User: Which surface of its target does this antibody Fv cover?
The target is cysteine-rich CPXCG from Echinicola: MHYYCFLLSKPCFNHSIHAMLTVEHHFTCPHCLAPISMILDLSVSPQKYIEDCEVCCQPINIYFESEGDNITYFSSNPVEQ
The starting Fv is: VH: EVQLVESGGGLIQPGGSLRLSCVVSGFTVGDDQMSWIRQAPGKGLEWVSVISRFGVTSYADSVKGRFTISRDSSQNTLYLQMNSLRAEDTAVYYCARKKRRIEAWGQGTLVTVSS VL: DIQMTQSPSPLSASVGDRVTITCQASQDIYYQLNWYQQKPGKAPKLLIHDASTLQAGVPSRFSGSGSGTDFTFTISSLQPEDIATYYCQQLYSFPRTFGGGTKVEIK

Here is the predicted structure of the unmutated complex.
């Protein structure tokens, strides 16, 4: 089961976060294999969303979980091509 | 406030060349995915081209080899160089920015290719 | 290239009517589909991304559903300001093709 979250408008969990905690997370694009990064807002956990690769523009399924300022789980999967 | 302003459209004869500009403000042109989309008068939208943050490009088959998307971060401007223009290239040309599923569009510039 | 077929076009309806527009992809695009509204003389405006997610500030009378090849855009209660042409666009592959558009008019 997956949830969709967006900052300050749709909480994925019943957690309230008063400060935004952002980190730059580096990973490999599942489409083009380029090393890329995304800015993750760790103040809302878990999060699932779609974002385009900054190199090839192909859509990537992003899912992560966090505790405080630590990422406890991260996955990136292609939207099927 | 994010703004995109296209310019450089006009009347040109078939076989001619034209360069469209899209001056952006509220962000840096090289930071986000940028696109050109066109719309012939009275017709639907047609995707033309994209440039990624890292300069990787793609084009519609109808314009490949004739059109080149590029940008200049020092001028904060996106470009579309259009060569070997044809009557079917007549359209309003829009530039657009995409960031995290949010889009901002310019108001377009008209290109008319006619004898 | 992936073809996107919209229907109906055109569409006439009364204020308060439920309006339904469909978009069919020539192959599976999962949920990589946008819906746009374009008013005469204006640039298109993105209303819905990823088939069903409303952009911020878009009225809740607009909705989208579907996945795979069949997608639906709905205006639950048509308002006079909703007179526009609506487009779907697939974001699954390049080129990022649009549907042919559906012009919505008030009868």
């Amino acid at each position: 089961m997956h949830y969709y979250c967006f900052l300050l408008s749709k909480p994925c969990f019943n957690h309230s976060i008063h400060a935004m905690l952002t980190v730059e997370h580096h990973f490999t694009c599942p489409h083009c294999l380029a090393p890329i990064s995304m800015i993750l807002d760790l103040s809302v956990s878990p999060q699932k969303y779609i974002e385009d690769c900054e190199v090839c523009c192909q859509p990537i399924n992003i899912y992560f979980e966090s505790e405080g300022d630590n990422i406890t789980y991260f996955s990136s999967n292609p939207v099927e091509q | 406030e994010v703004q995109l302003v296209e310019s450089g459209g006009g009347l040109i004869q078939p076989g001619g060349s034209l360069r469209l500009s899209c001056v952006v403000s509220g962000f840096t042109v090289g930071d986000d995915q940028m696109s050109w989309i066109r719309q012939a008068p009275g017709k639907g939208l047609e995707w033309v081209s994209v440039i990624s943050r890292f300069g990787v490009t793609s084009y519609a088959d109808s314009v490949k080899g004739r059109f080149t998307i590029s940008r200049d971060s020092s001028q904060n401007t996106l470009y579309l160089q259009m060569n070997s223009l044809r009557a079917e290239d007549t359209a309003v040309y829009y530039c657009a920015r995409k960031k995290r599923r949010i889009e901002a569009w310019g108001q377009g510039t008209l290109v008319t290719v006619s004898s | 290239d992936i073809q996107m077929t919209q229907s109906p076009s055109p569409l006439s309806a009364s204020v308060g009517d439920r309006v339904t527009i469909t978009c069919q992809a020539s192959q599976d695009i999962y949920y990589q589909l946008n819906w746009y509204q374009q008013k005469p003389g204006k640039a298109p405006k993105l209303l819905i991304h990823d088939a069903s997610t409303l952009q911020a500030g878009v009225p809740s009378r607009f909705s989208g559903s579907g996945s795979g090849t069949d997608f639906t855009f709905t205006i639950s209660s048509l308002q006079p300001e909703d007179i526009a042409t609506y487009y779907c666009q697939q974001l699954y592959s390049f080129p990022r093709t649009f549907g042919g558009g559906t012009k919505v008019e008030i009868k």

Advisor: It covers the target's strands and loop from Y49 to N61, plus I39, V79 and E80. Heavy-chain residues meet acidic E51, D52 and E54, while the light chain lies over C57, P59 and the tail. Numbering is sequential along each chain. Every structure and binding change here is computed, with no laboratory measurement.

User: Would heavy-chain R100Y + light-chain Y92E hurt binding?

Advisor: Yes, it's predicted to hurt. Heavy-chain R100 hydrogen-bonds to target I39, Y49 and E51, and light-chain Y92 rests on target V79 and E80. The variant has no reliable pose. Losing positive charge and adding negative charge may both suit this acidic surface poorly.

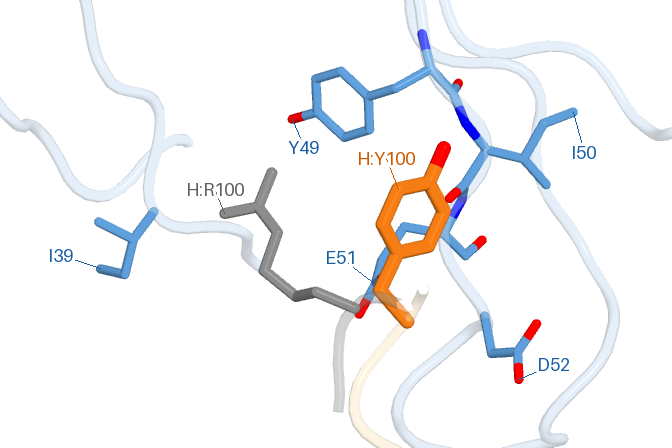
Heavy-chain R100Y overlaid on the reference pose near target I39, Y49 and E51, with the old side chain gray, the new orange and target residues blue. Dashes in these pictures mark polar contacts in a single prediction; the text follows the consensus of the predictions, so the two can differ.

User: Is binding impaired by heavy-chain R101I + light-chain L91I?

Advisor: Yes, it's predicted to be impaired, and the pose becomes uncertain. Heavy-chain R101 forms a salt bridge with target D52, which isoleucine cannot do. Light-chain L91 only grazes target P59, so the bridge is the likelier loss.

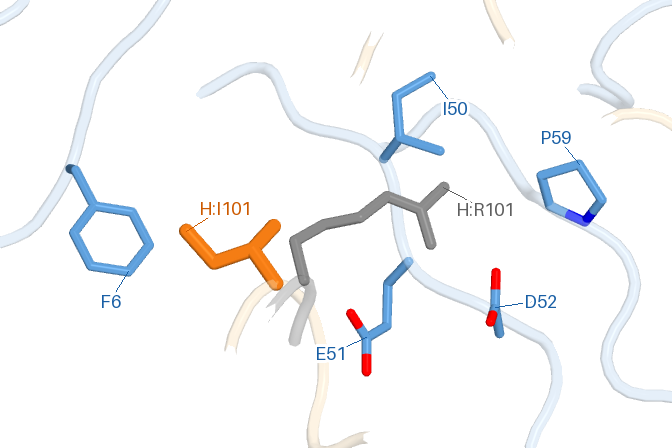
Heavy-chain R101I overlaid on the reference pose near target I50 and D52.

User: Does light-chain Y31R + F94M give the target a stronger partner?

Advisor: Yes, a stronger one in the model, and it becomes the reference. Light-chain Y31 packs against target I50 and hydrogen-bonds to N61, whereas arginine just brushes I50. Methionine likewise trades phenylalanine's packing on target C57 for glancing contact. Light-chain R96 gains a salt bridge to target D52, which may offset these losses.

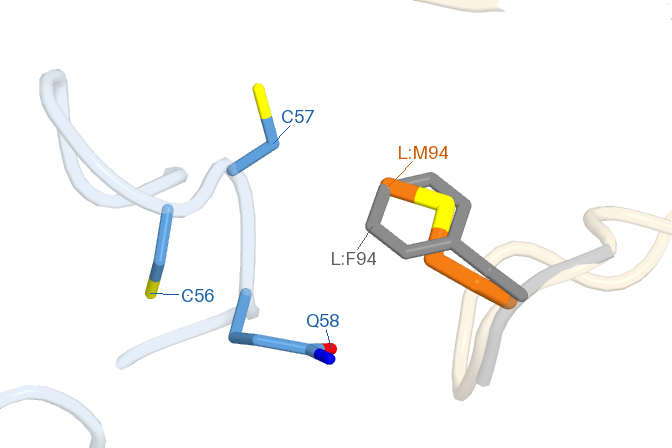
Light-chain F94M beside target C56, C57 and Q58.

User: Sort heavy-chain R53L + light-chain M94F: stronger, weaker or unchanged?

Advisor: Weaker, by prediction, with no dependable pose. Leucine cannot keep heavy-chain R53's salt bridge to target E54, and the light-chain mutation restores a rigid ring beside target C57. Either could be responsible.

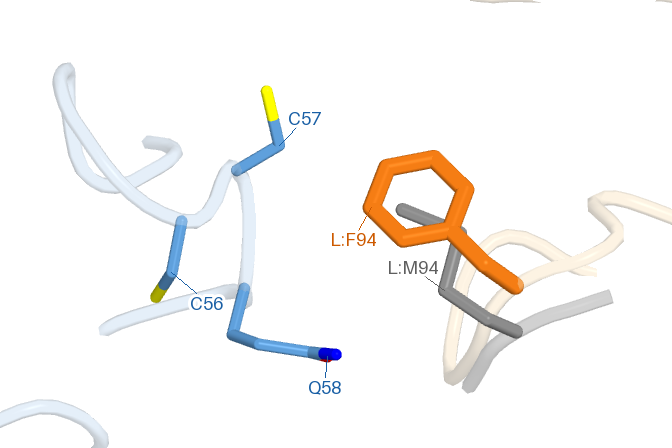
Light-chain M94F beside target C56, C57 and Q58.

User: Would light-chain R31Y + R96V hurt?

Advisor: Yes, it's predicted to hurt badly, and no pose is convincing. Light-chain R31 scarcely reaches target I50, but R96 binds both target D52 and the C57 backbone. Short, nonpolar valine can do neither, making it the main suspect.

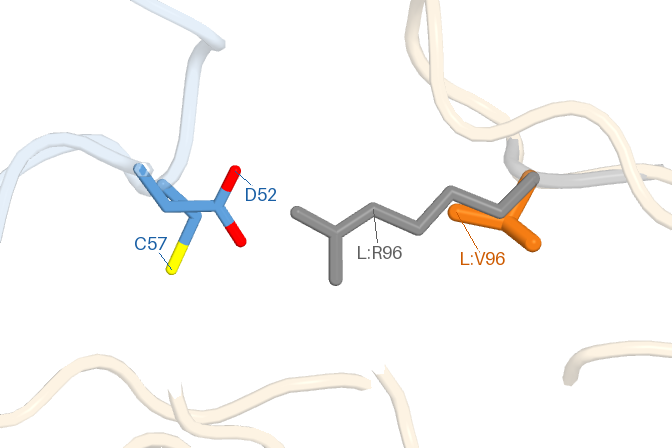
Light-chain R96V overlaid on the reference pose near target D52 and C57.

User: Is binding impaired by light-chain Q32Y?

Advisor: Not at all; predicted binding is enhanced, and this is the new reference. Glutamine lies against target I50, P59 and V79. Tyrosine keeps I50 and P59 and adds hydrogen bonds to N61 and the P78 backbone, so a ring with a polar tip seems to fit. Light-chain R31 also gains a salt bridge to target E80.

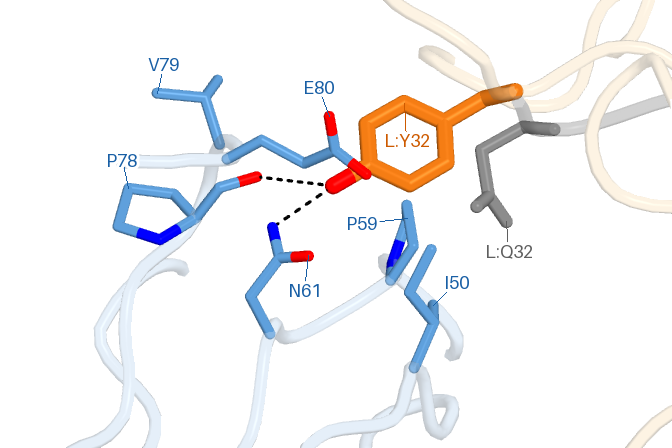
Light-chain Q32Y among target I50, P59, N61 and P78.

User: Does heavy-chain V56I make a stronger partner than the reference?

Advisor: No, a weaker one is expected. Both side chains pack against target V55, so the extra carbon finds no new partner. Light-chain Y32 loses its bond to target P78, but the local contacts don't explain why.

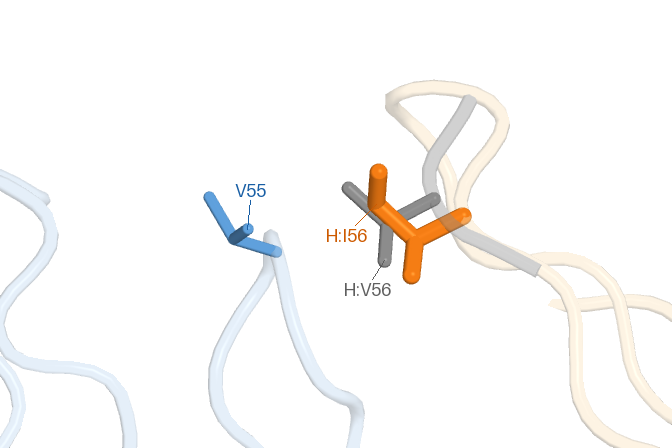
Heavy-chain V56I beside target V55.

User: Is light-chain R96Y stronger, weaker or unchanged?

Advisor: Much weaker in the model, which cannot place it confidently. Tyrosine can donate a hydrogen bond but lacks arginine's charge for pairing with target D52. As a lone mutation, it supports the suspicion about light-chain R96V.

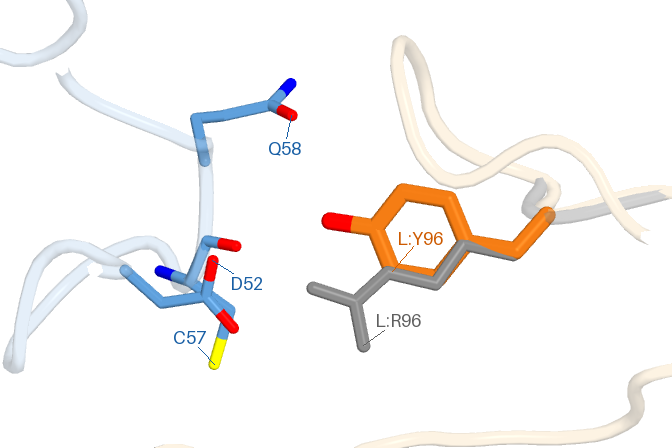
Light-chain R96Y overlaid on the reference pose near target D52 and C57.

User: Would light-chain Y32F + M94N hurt?

Advisor: Yes, a large loss is predicted, with the pose unresolved. Phenylalanine lacks the hydroxyl that lets light-chain Y32 hydrogen-bond near target N61 and P78. Asparagine puts a shorter, polar group by target C56 to Q58. Their effects cannot be separated.

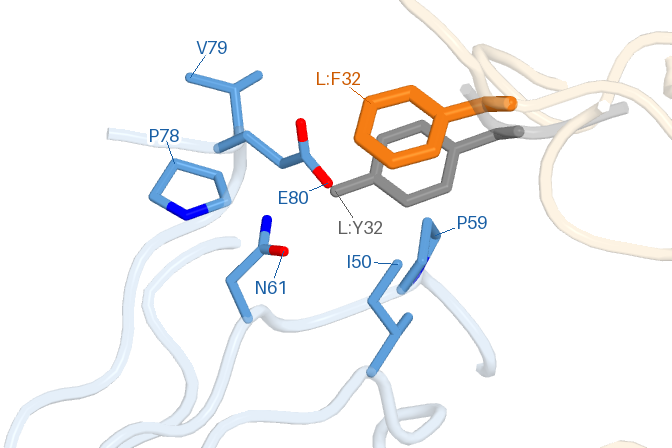
Light-chain Y32F overlaid on the reference pose near target P59, N61 and P78.

User: Is binding impaired by heavy-chain F54A + light-chain L91I?

Advisor: No, it's computed to improve, and the pair joins the reference. Heavy-chain F54 packs against target E54 and V55; alanine keeps V55 and makes a backbone hydrogen bond to E54. Light-chain I91 still only skims target P59, while Y92 gains a backbone bond to target Q58. Less bulk may let the loops settle, though neither mutation alone earns the credit.

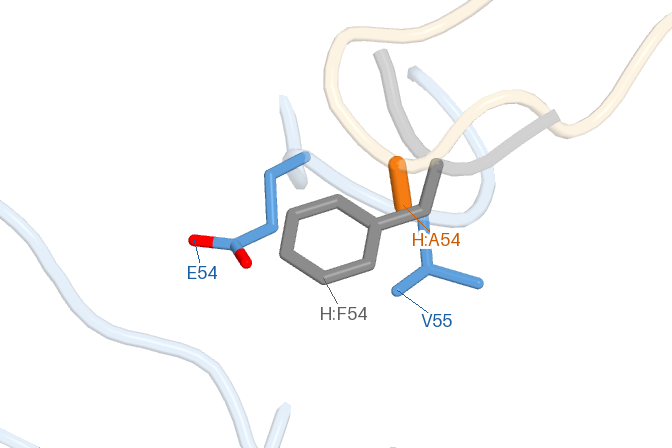
Heavy-chain F54A beside target E54 and V55.

User: Does heavy-chain R100D + light-chain Y92G give a stronger partner?

Advisor: No, a far weaker one is predicted, without a trustworthy pose. Heavy-chain R100 now forms a salt bridge with target E51, which aspartate would probably repel. Light-chain Y92 binds target Q58 through its backbone, something glycine could in principle retain.

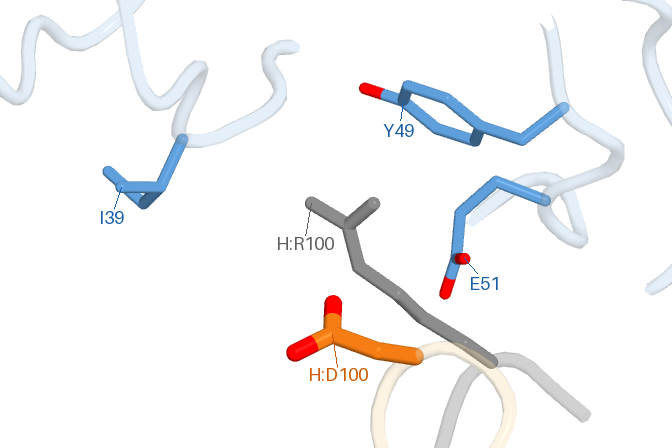
Heavy-chain R100D beside target I39, Y49 and E51.

User: Which bin for heavy-chain R100K + light-chain Y32H: stronger, weaker or unchanged?

Advisor: Far weaker, as modelled, and the placement is unclear. Lysine keeps the charge but lacks arginine's broad hydrogen-bonding group for spanning target I39 and E51. Histidine is shorter than tyrosine and may miss target N61 and P78. Either could matter.

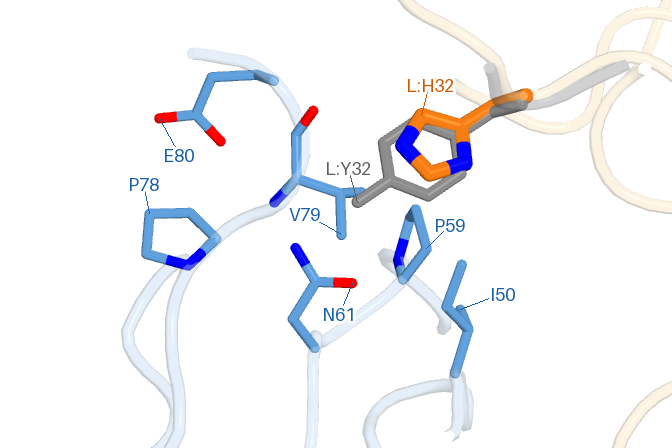
Light-chain Y32H among target I50, P59, N61 and P78.

User: Would light-chain R31Y hurt?

Advisor: Yes, it's expected to hurt. Tyrosine packs against target I50 and E80 and hydrogen-bonds to N61, but gives up arginine's salt bridge to E80. Positive charge near this acidic target may be worth more than extra packing.

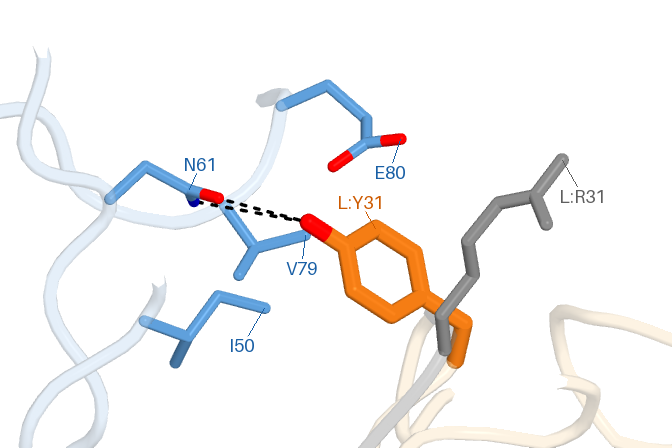
Light-chain R31Y beside target I50, N61 and E80.

User: Is binding impaired by light-chain Y32E + I91T?

Advisor: Yes, the model has it impaired. Glutamate lies against target P59 and V79, without tyrosine's I50 packing or bonds to N61 and P78. Threonine, like isoleucine, hardly meets P59. Heavy-chain S52 also loses hold of target V55, suggesting a wider shift.

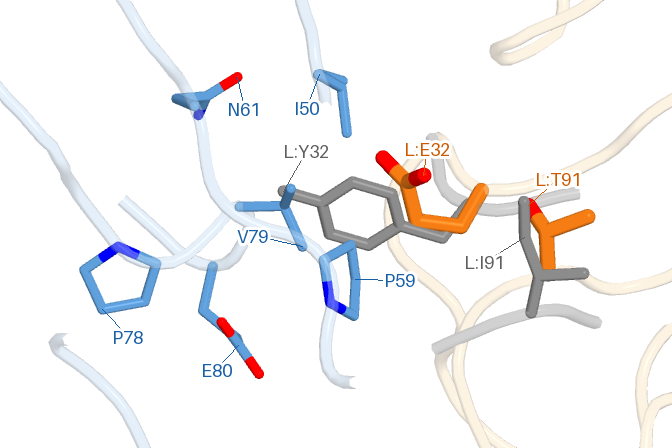
Light-chain Y32E + I91T near target I50, P59 and N61.

User: Does light-chain Y30V + Y92N make a stronger partner?

Advisor: No, a much weaker one, by prediction. Light-chain Y30 packs against target V79, whereas valine just grazes E80. Asparagine loses the backbone bond to target Q58. Light-chain R31 and Y32 also lose their bonds to target E80 and P78, so the grip on the tail apparently loosens.

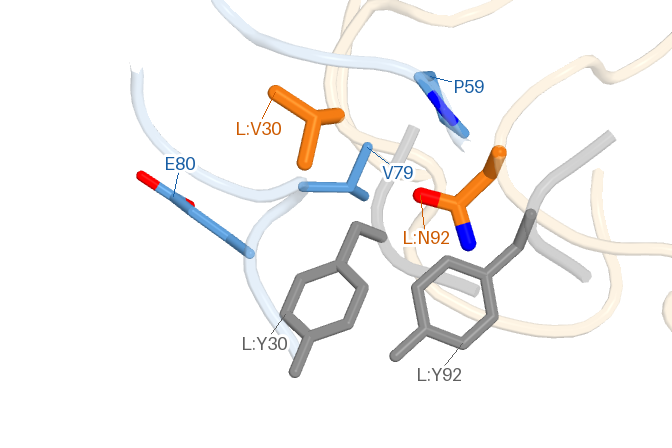
Light-chain Y30V + Y92N near target P59, V79 and E80.

User: Sort heavy-chain I102D + light-chain Y92G: stronger, weaker or unchanged?

Advisor: Stronger in the model, so it becomes the reference. Heavy-chain position 102 makes no stable target contact before or after. Light-chain G92 keeps the backbone bond to target Q58, and Y30 gains packing and a hydrogen bond with target E80, although heavy-chain R53 loses its salt bridge to E54. The credit is unresolved, but the result points to heavy-chain R100D as the problem in the earlier glycine round.

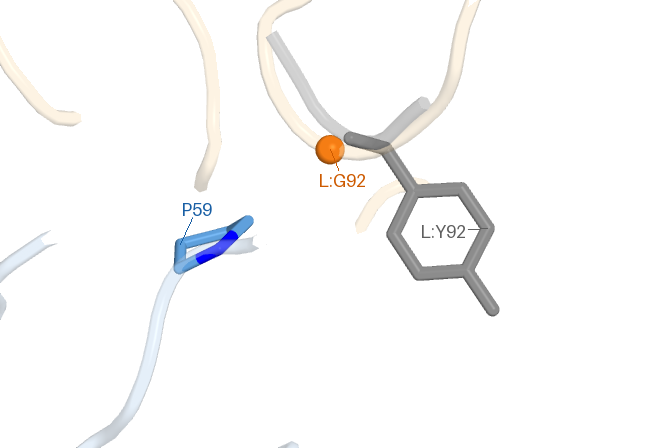
Light-chain Y92G near target P59.

User: Which design is best overall?

Advisor: That one, with a confident modelled interface and far better predicted binding than the start. It carries heavy-chain F54A + I102D and light-chain Y31R + Q32Y + L91I + Y92G + F94M.
Its sequence is: VH: EVQLVESGGGLIQPGGSLRLSCVVSGFTVGDDQMSWIRQAPGKGLEWVSVISRAGVTSYADSVKGRFTISRDSSQNTLYLQMNSLRAEDTAVYYCARKKRRDEAWGQGTLVTVSS VL: DIQMTQSPSPLSASVGDRVTITCQASQDIYRYLNWYQQKPGKAPKLLIHDASTLQAGVPSRFSGSGSGTDFTFTISSLQPEDIATYYCQQIGSMPRTFGGGTKVEIK

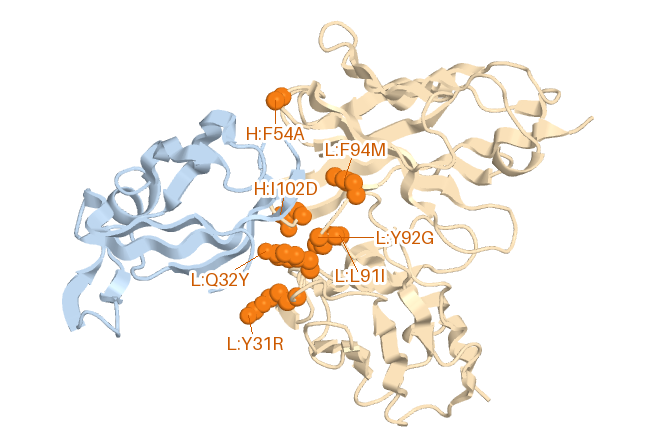
The final complex, target pale blue and binder pale orange, with mutated side chains as orange spheres.

User: What does this target want from a binder?

Advisor: The predictions favor positive charge around its acidic strand: heavy-chain K98 and R101 and light-chain R96 at target D52, and heavy-chain R100 at E51. Heavy-chain Q33 adds a hydrogen bond to D52.

On the light chain, they favor tyrosine at 32 for packing and hydrogen bonding across target I50, P59, N61 and P78, and arginine at 31, although its salt bridge to E80 comes and goes. Light-chain Y30 covers target V79 and E80. Small residues suffice where the backbone does the bonding, as with heavy-chain A54 at target E54 and light-chain G92 at Q58.

They argue against replacing light-chain R96, R31 or Y32 and against enlarging heavy-chain V56. Replacing heavy-chain R100 or R101 also looks risky, though that evidence comes only from paired mutations.